Client: Which surface does this nanobody cover? The target is a DUF167 domain-containing protein from a Candidatus Woesearchaeota archaeon.

Target: MIKVRAKPNSSENSIHFDSENDIYIVKVKAVPDKNKANDAIIKLLSKHFGKKCKIKSGLTSKDKLIEFIEQ

Starting nanobody: QVQLVESGGGLVQAGGSLRLSCAASGSLSEFDIVGWYRQAPGKQREVVATSADVDIKRYADSVKGRFTISRDNDKNTVDLQMNNLKPEDTADYYCRASKLFLNEPPIKYWGQGTQVTVSS

Co-folded model of the target and the binder:
Amino acid sequence: MIKVRAKPNSSENSIHFDSENDIYIVKVKAVPDKNKANDAIIKLLSKHFGKKCKIKSGLTSKDKLIEFIEQ
Amino acid sequence: QVQLVESGGGLVQAGGSLRLSCAASGSLSEFDIVGWYRQAPGKQREVVATSADVDIKRYADSVKGRFTISRDNDKNTVDLQMNNLKPEDTADYYCRASKLFLNEPPIKYWGQGTQVTVSS
Repeated sequence: MIKVRAKPNSSENSIHFDSENDIYIVKVKAVPDKNKANDAIIKLLSKHFGKKCKIKSGLTSKDKLIEFIEQ
Repeated sequence: QVQLVESGGGLVQAGGSLRLSCAASGSLSEFDIVGWYRQAPGKQREVVATSADVDIKRYADSVKGRFTISRDNDKNTVDLQMNNLKPEDTADYYCRASKLFLNEPPIKYWGQGTQVTVSS
């Protein structure tokens, strides 16, 4: 499981790991609408790590716990 | 409550290989992130490699293609295979395991370290 901090409405789509705090900083261009931002985060993470994932907790929060799913 | 014990460090010639091992006293499956960090004399501790799941791995740019992290849930170990070692890889190497929470800081456990010295 990983923890992410979502930053919607960004100028880029990117993933940065903060090794001090064990958190992935995830920037997405998508607007801060919770459904659109969440879909963009899941798509970007799945592409980056090559596995399907879901938000385990924090659906309406900037901080989220992400679980990876076997396909 | 969990103890992490590193082993496999030593002196090796440049271009050589070493395999570091980290043994956990408890179940590694309870941790969200496990990994290897290193600290050279006079420098800050830096991340080398992490595993968030068996297949979710990340490497520092300086070690990509040379180092491989692996996790064995049956043996409760996390290993670092280090190939094509360079003098700049000389450091104390530390195992770390972390438990993540949504609204709280992570709980982190550190090993005591194992020394790797790469001679030119």

Consultant: It covers a face made mostly of strands, including the target's N-terminus, the stretch from Phe17 to Tyr24, and patches around Lys51 and Leu65. Numbering is sequential along each chain. All structures and binding effects here are computed predictions, not measurements.

Client: The first trial changes binder Lys108 to Gln. This CDR3 lysine hydrogen-bonds to the backbone of target Glu20.

Consultant: The change is predicted to be beneficial and is carried forward. Glutamine keeps that bond and adds one to target Asp22, which probably explains the gain.

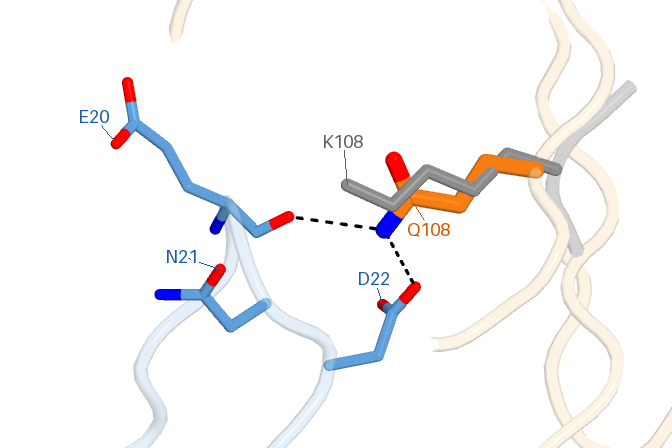
Lys108 to Gln, with the old side chain gray, the new one orange, and target Glu20, Asn21 and Asp22 blue. Only one of the repeated predictions is pictured each time, with dashes for its possible hydrogen bonds; the discussion ignores those that don't recur across predictions.

Client: What about binder Ser98 to Asn? The serine hydrogen-bonds to target Asp22.

Consultant: The calculation strongly disfavors it. The bond survives, but binder Tyr37 and Val47 lose contact with target Ser19. The larger side chain may push the framework away.

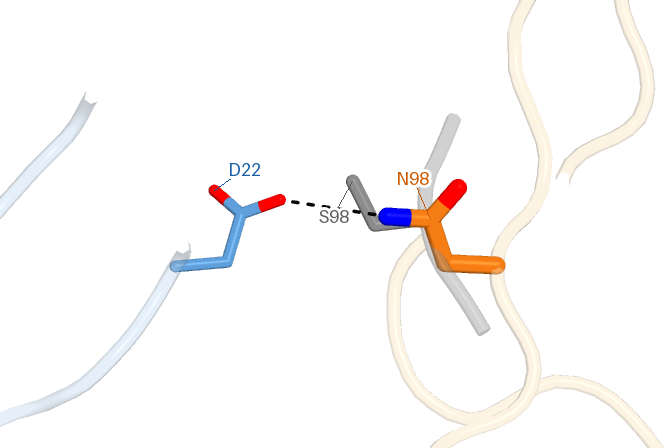
Ser98 to Asn beside target Asp22.

Client: And binder Leu100 to Glu? The leucine rests against target Ile2 and Lys3.

Consultant: It is predicted to be strongly deleterious. No reliable binding arrangement emerges, so new contacts are unknown. Burying a charge where leucine sat is probably costly.

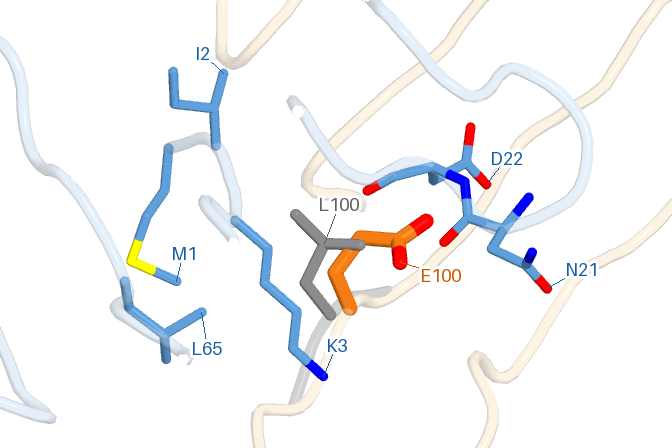
Leu100 to Glu, overlaid on the earlier design's pose, near target Ile2, Lys3 and Asp22.

Client: Suppose binder Leu100 to Lys comes with Leu102 to Asp. Leu100 touches target Ile2 and Lys3; Leu102 makes a backbone hydrogen bond to Lys3 and lies against target Ser57, Gly58 and Asp63 through Leu65.

Consultant: The pair is heavily disfavored, and the binder cannot be placed with confidence. Losing two hydrophobic side chains is a plausible cause, though their effects cannot be separated.

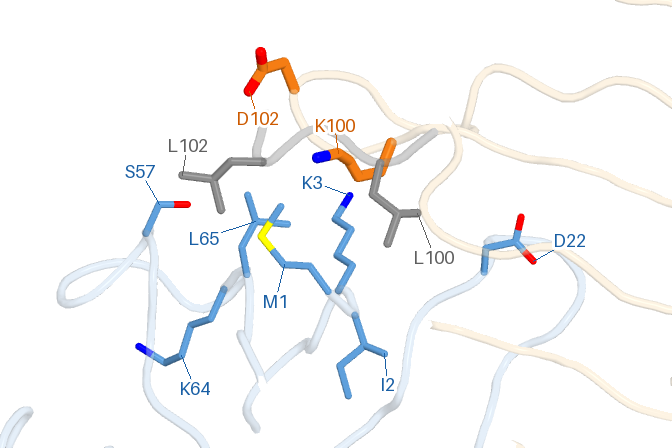
Leu100 to Lys and Leu102 to Asp, with target Ile2, Lys3, Ser57 and Leu65.

Client: In CDR1, binder Asp32 touches target Met1. How does Asp32 to Val fare?

Consultant: The predicted effect is strongly deleterious. Valine still meets Met1, but binder Tyr37 stops packing against target Ser19, and binder Asp55 approaches the like charge of target Glu70. A branched side chain may shift the fit.

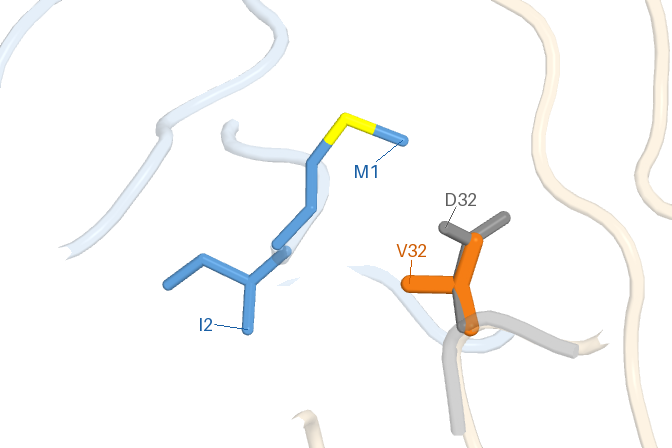
Asp32 to Val near target Met1 and Ile2.

Client: And binder Asp32 to Tyr with Pro106 to Glu? Asp32 meets target Met1, while Pro106 grazes target Asn21 and Asp22.

Consultant: Together they are strongly disfavored, leaving no trustworthy model of the complex. Tyrosine might crowd the N-terminus, or glutamate might repel Asp22.

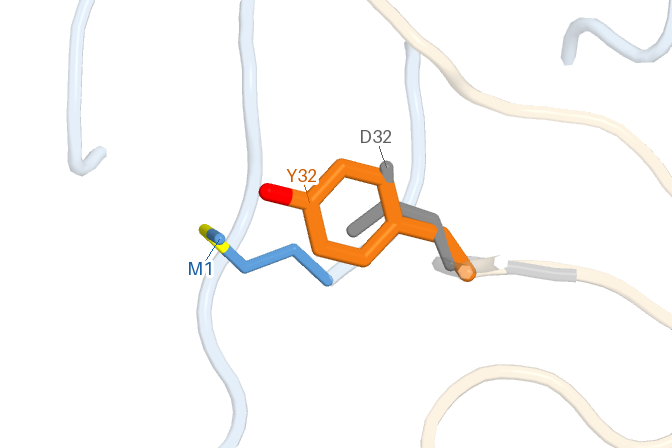
Asp32 to Tyr beside target Met1.

Client: In the binder's CDR2, take Asp53 to Ser with Asp55 to Ile. In the running best, Asp53 brushes target Phe68 and Asp55 forms a salt bridge with target Lys51.

Consultant: The calculation disfavors the pair. Ser53 finds no stable partner, Ile55 merely leans on Lys51, and binder Ile56 and Tyr37 lose target Lys51 and Ser19, respectively. The missing charge pair probably contributes.

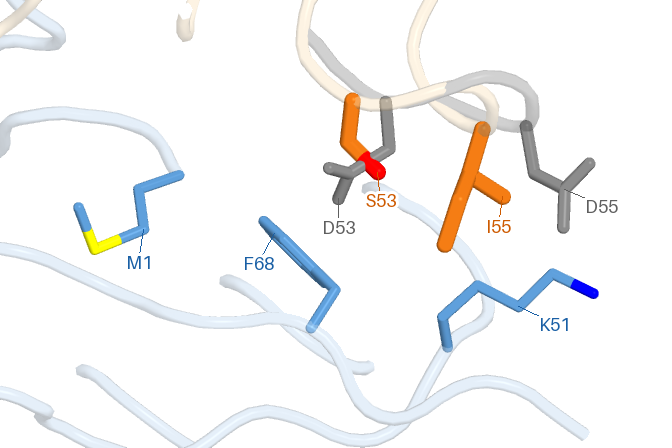
Asp53 to Ser and Asp55 to Ile, with target Met1, Lys51 and Phe68.

Client: What of binder Asp53 to Arg alone, starting from that light contact with target Phe68?

Consultant: It is predicted to be highly deleterious. Arginine only skims target Met1, and the bridge from binder Asp55 to target Lys51 is among the contacts lost. A positive charge may unsettle this acidic loop beside the lysine.

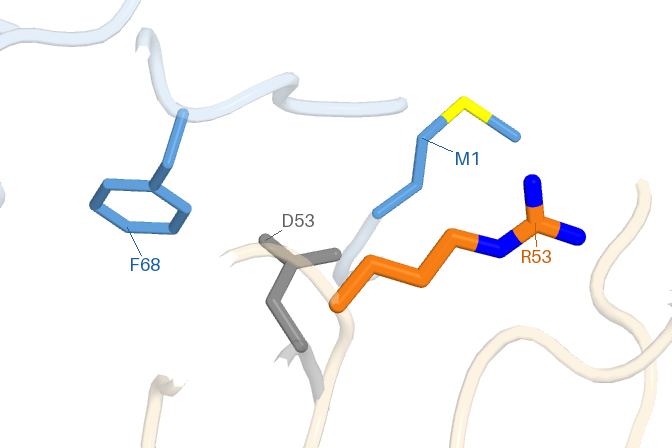
Asp53 to Arg near target Met1 and Phe68.

Client: How about binder Arg58 to Glu with Pro106 to Ala? Arg58 now lies against target Tyr24 and hydrogen-bonds to target His48; Pro106 grazes target Asn21 and Asp22.

Consultant: The calculation favors this, and both changes join the running best. Glu58 keeps the Tyr24 packing and hydrogen-bonds to it, while Ala106 stays peripheral. A carboxylate suits a tyrosine hydroxyl, but either change could be responsible.

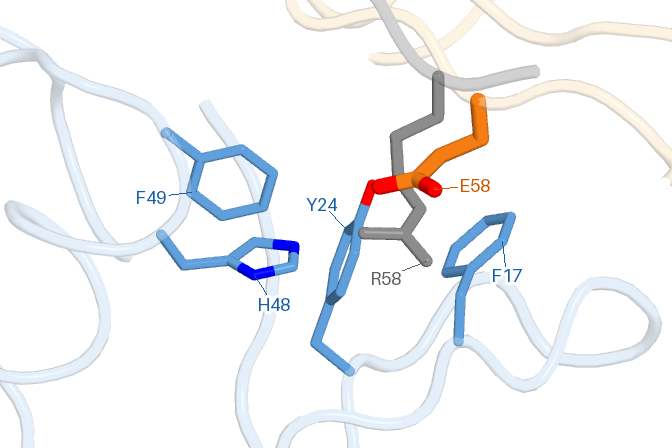
Arg58 to Glu among target Phe17, Tyr24, His48 and Phe49.

Client: Consider binder Arg96 to Lys with Leu102 to Asn. Arg96 bonds to the backbone of target Ser19 and pairs with target Asp22; Leu102 bonds to target Lys3 and covers the Leu65 patch.

Consultant: The prediction is neutral, so neither is kept. Lysine preserves both arginine interactions. Asparagine loses the Lys3 bond and some packing but hydrogen-bonds to target Ser57, perhaps compensating.

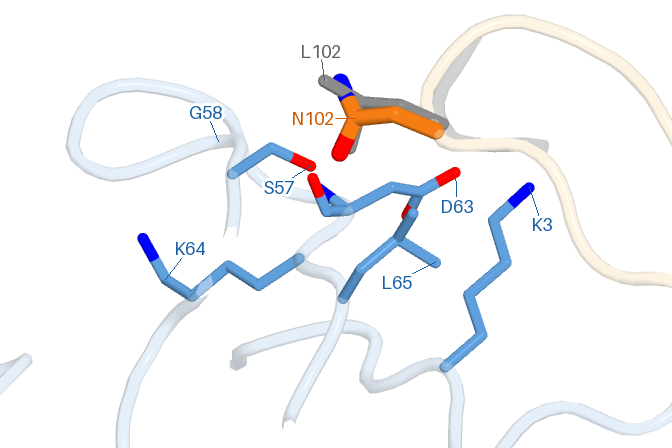
Leu102 to Asn with target Lys3, Ser57 and Leu65.

Client: What does binder Asp32 to Leu do at the contact with target Met1?

Consultant: It is strongly disfavored. Leucine still touches Met1, while binder Ile56 loses target Lys51. As with valine, a branched hydrophobic group seems to fit poorly.

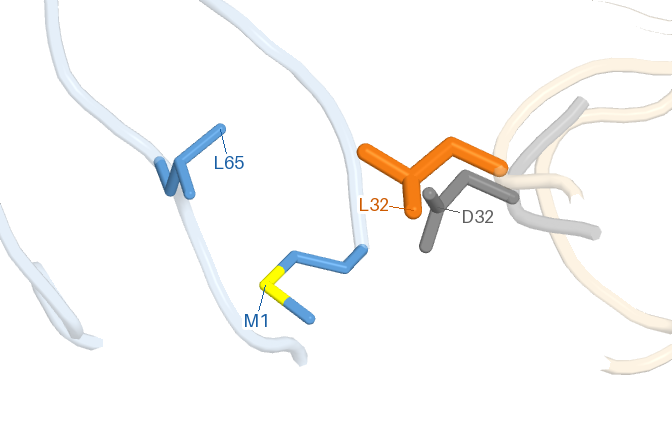
Asp32 to Leu near target Met1 and Leu65.

Client: And binder Phe101 to Met? Its backbone hydrogen-bonds to target Lys3.

Consultant: A large deleterious effect is predicted. That bond remains, but binder Arg96 and Glu104 lose theirs to target Ser19 and Lys3, respectively. The ring may support the shape of CDR3.

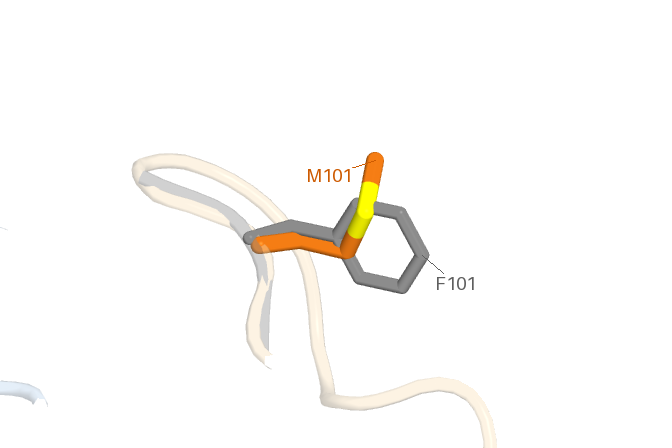
Phe101 to Met, with no target residue close enough to draw.

Client: Binder Leu100 to Phe replaces the side chain lying against target Ile2 and Lys3. What follows?

Consultant: The calculation heavily disfavors it. The ring contacts target Lys3 and Asp22 but leaves Ile2, and several hydrogen bonds elsewhere disappear. Apparently shape matters here as well as hydrophobicity.

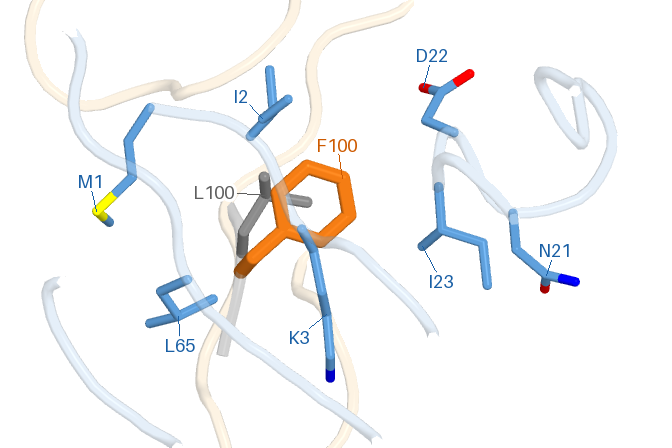
Leu100 to Phe among target Ile2, Lys3 and Asp22.

Client: What about binder Asp32 to Arg with Ile33 to Phe? Asp32 touches target Met1, and Ile33 touches target Phe17 and Asp22.

Consultant: This is predicted to be strongly deleterious. Arg32 pairs with target Glu67 but approaches the positive target Lys56. Phe33 adds target Ile2 and Tyr24, while binder Leu100 loses target Lys3. The added bulk may displace better contacts.

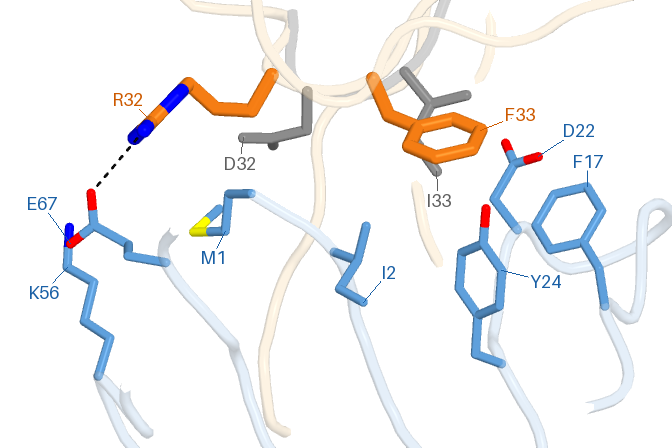
Asp32 to Arg and Ile33 to Phe, with target Met1, Phe17, Tyr24, Lys56 and Glu67.

Client: Binder Ala52, in CDR2, now only brushes target Met1 and Ile2. How does Ala52 to Met do?

Consultant: It is disfavored. Methionine reaches target Ile2 and Phe49, but binder Ile33 loses target Asp22 and binder Glu104 loses target Lys3. The long side chain may act as a wedge.

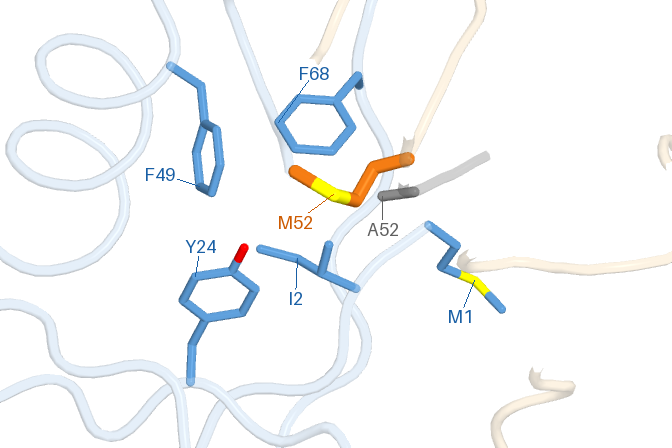
Ala52 to Met near target Met1, Ile2 and Phe49.

Client: And binder Glu58 to Gln? The glutamate packs against target Tyr24 and hydrogen-bonds to it.

Consultant: That is predicted to be neutral, and Glu58 stays. Glutamine makes both contacts, suggesting that the negative charge is dispensable.

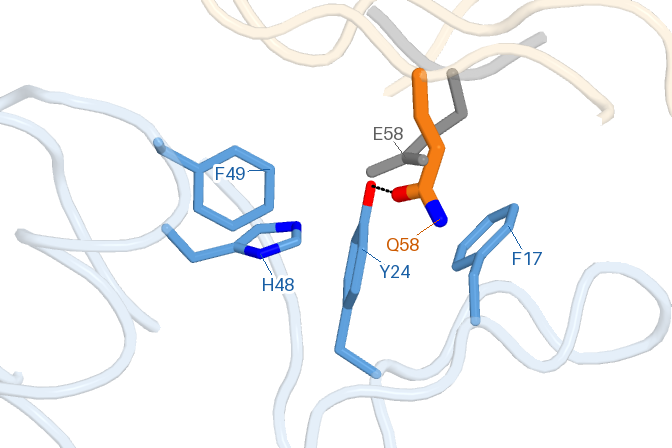
Glu58 to Gln with target Phe17, Tyr24, His48 and Phe49.

Client: What about binder Ala52 to Pro, at that light contact with target Met1 and Ile2?

Consultant: It is favored by the calculation and enters the running best. Pro52 sits against Ile2 and forms a hydrogen bond between its backbone and Met1's, while binder Asp53 settles against target Phe68. The compact ring may hold CDR2 in a suitable shape.

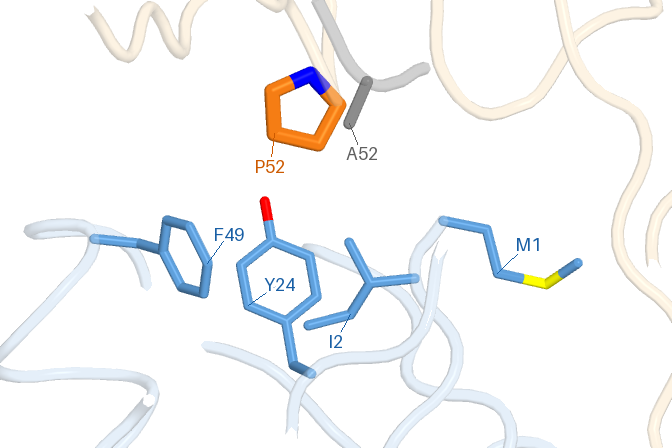
Ala52 to Pro beside target Met1, Ile2, Tyr24 and Phe49.

Client: Take binder Leu100 to Trp with Leu102 to Trp. Leu100 now covers target Met1 through Lys3; Leu102 bonds to Lys3 and covers the target's Leu65 patch.

Consultant: The pair is predicted to be highly deleterious. Trp100 reaches target Asp22, Ile23 and Leu65 but leaves Met1, Trp102 loses the Lys3 bond, and binder Pro52 loses its Met1 bond. The rings are probably too large together.

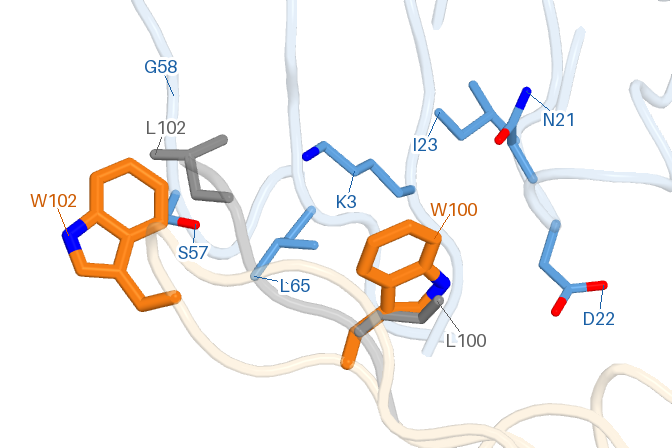
Leu100 to Trp and Leu102 to Trp, with target Lys3, Asp22, Ile23, Ser57 and Leu65.

Client: And binder Asp32 to Ala, where the aspartate meets target Met1?

Consultant: It comes out neutral in the calculation, so Asp32 stays. Alanine keeps the contact. Set beside valine and leucine, this suggests that hydrophobic bulk costs more here than losing the charge.

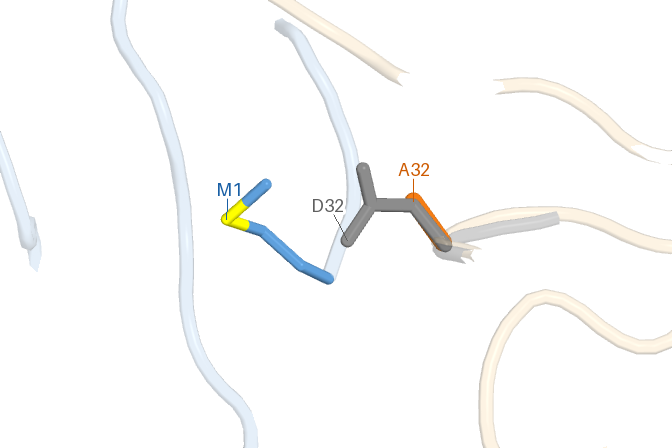
Asp32 to Ala beside target Met1.

Client: Which design is best overall?

Consultant: The one combining Ala52 to Pro, Arg58 to Glu, Pro106 to Ala and Lys108 to Gln. The calculation strongly favors it over the start and models its interface with confidence.

Final nanobody: QVQLVESGGGLVQAGGSLRLSCAASGSLSEFDIVGWYRQAPGKQREVVATSPDVDIKEYADSVKGRFTISRDNDKNTVDLQMNNLKPEDTADYYCRASKLFLNEPAIQYWGQGTQVTVSS

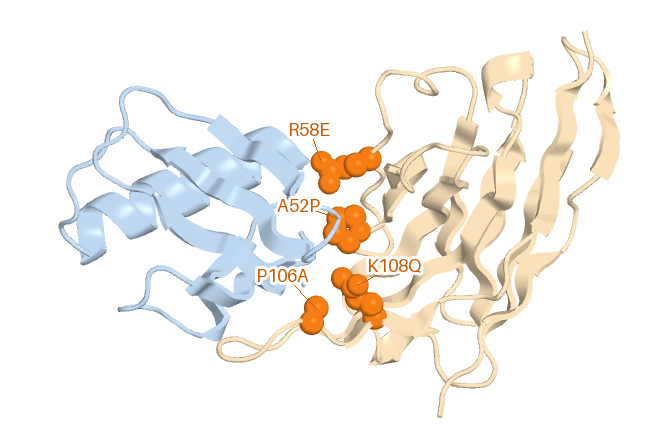
The final complex, with the target pale blue, the binder pale orange and side chains that differ from the start as orange spheres.

Client: So what does this target want from a binder?

Consultant: The predictions favor a close fit at the target's N-terminus, with proline at binder position 52, leucine at 100, and CDR3 backbone bonds to target Lys3, perhaps supported by binder Phe101. Around target Ser19 to Asp22 they favor hydrogen-bond donors on the binder: a positive residue at 96, a small serine at 98 and glutamine at 108. Target Tyr24 appears suited to Glu or Gln at binder position 58, and target Lys51 to the binder's acidic Asp53 and Asp55, with Ile56 packed alongside.

The predictions argue against hydrophobic bulk at binder position 32, a long side chain at 52, arginine at 53, and charged or aromatic residues at 100. Larger side chains often gain modelled contacts locally while costing the binder contacts elsewhere.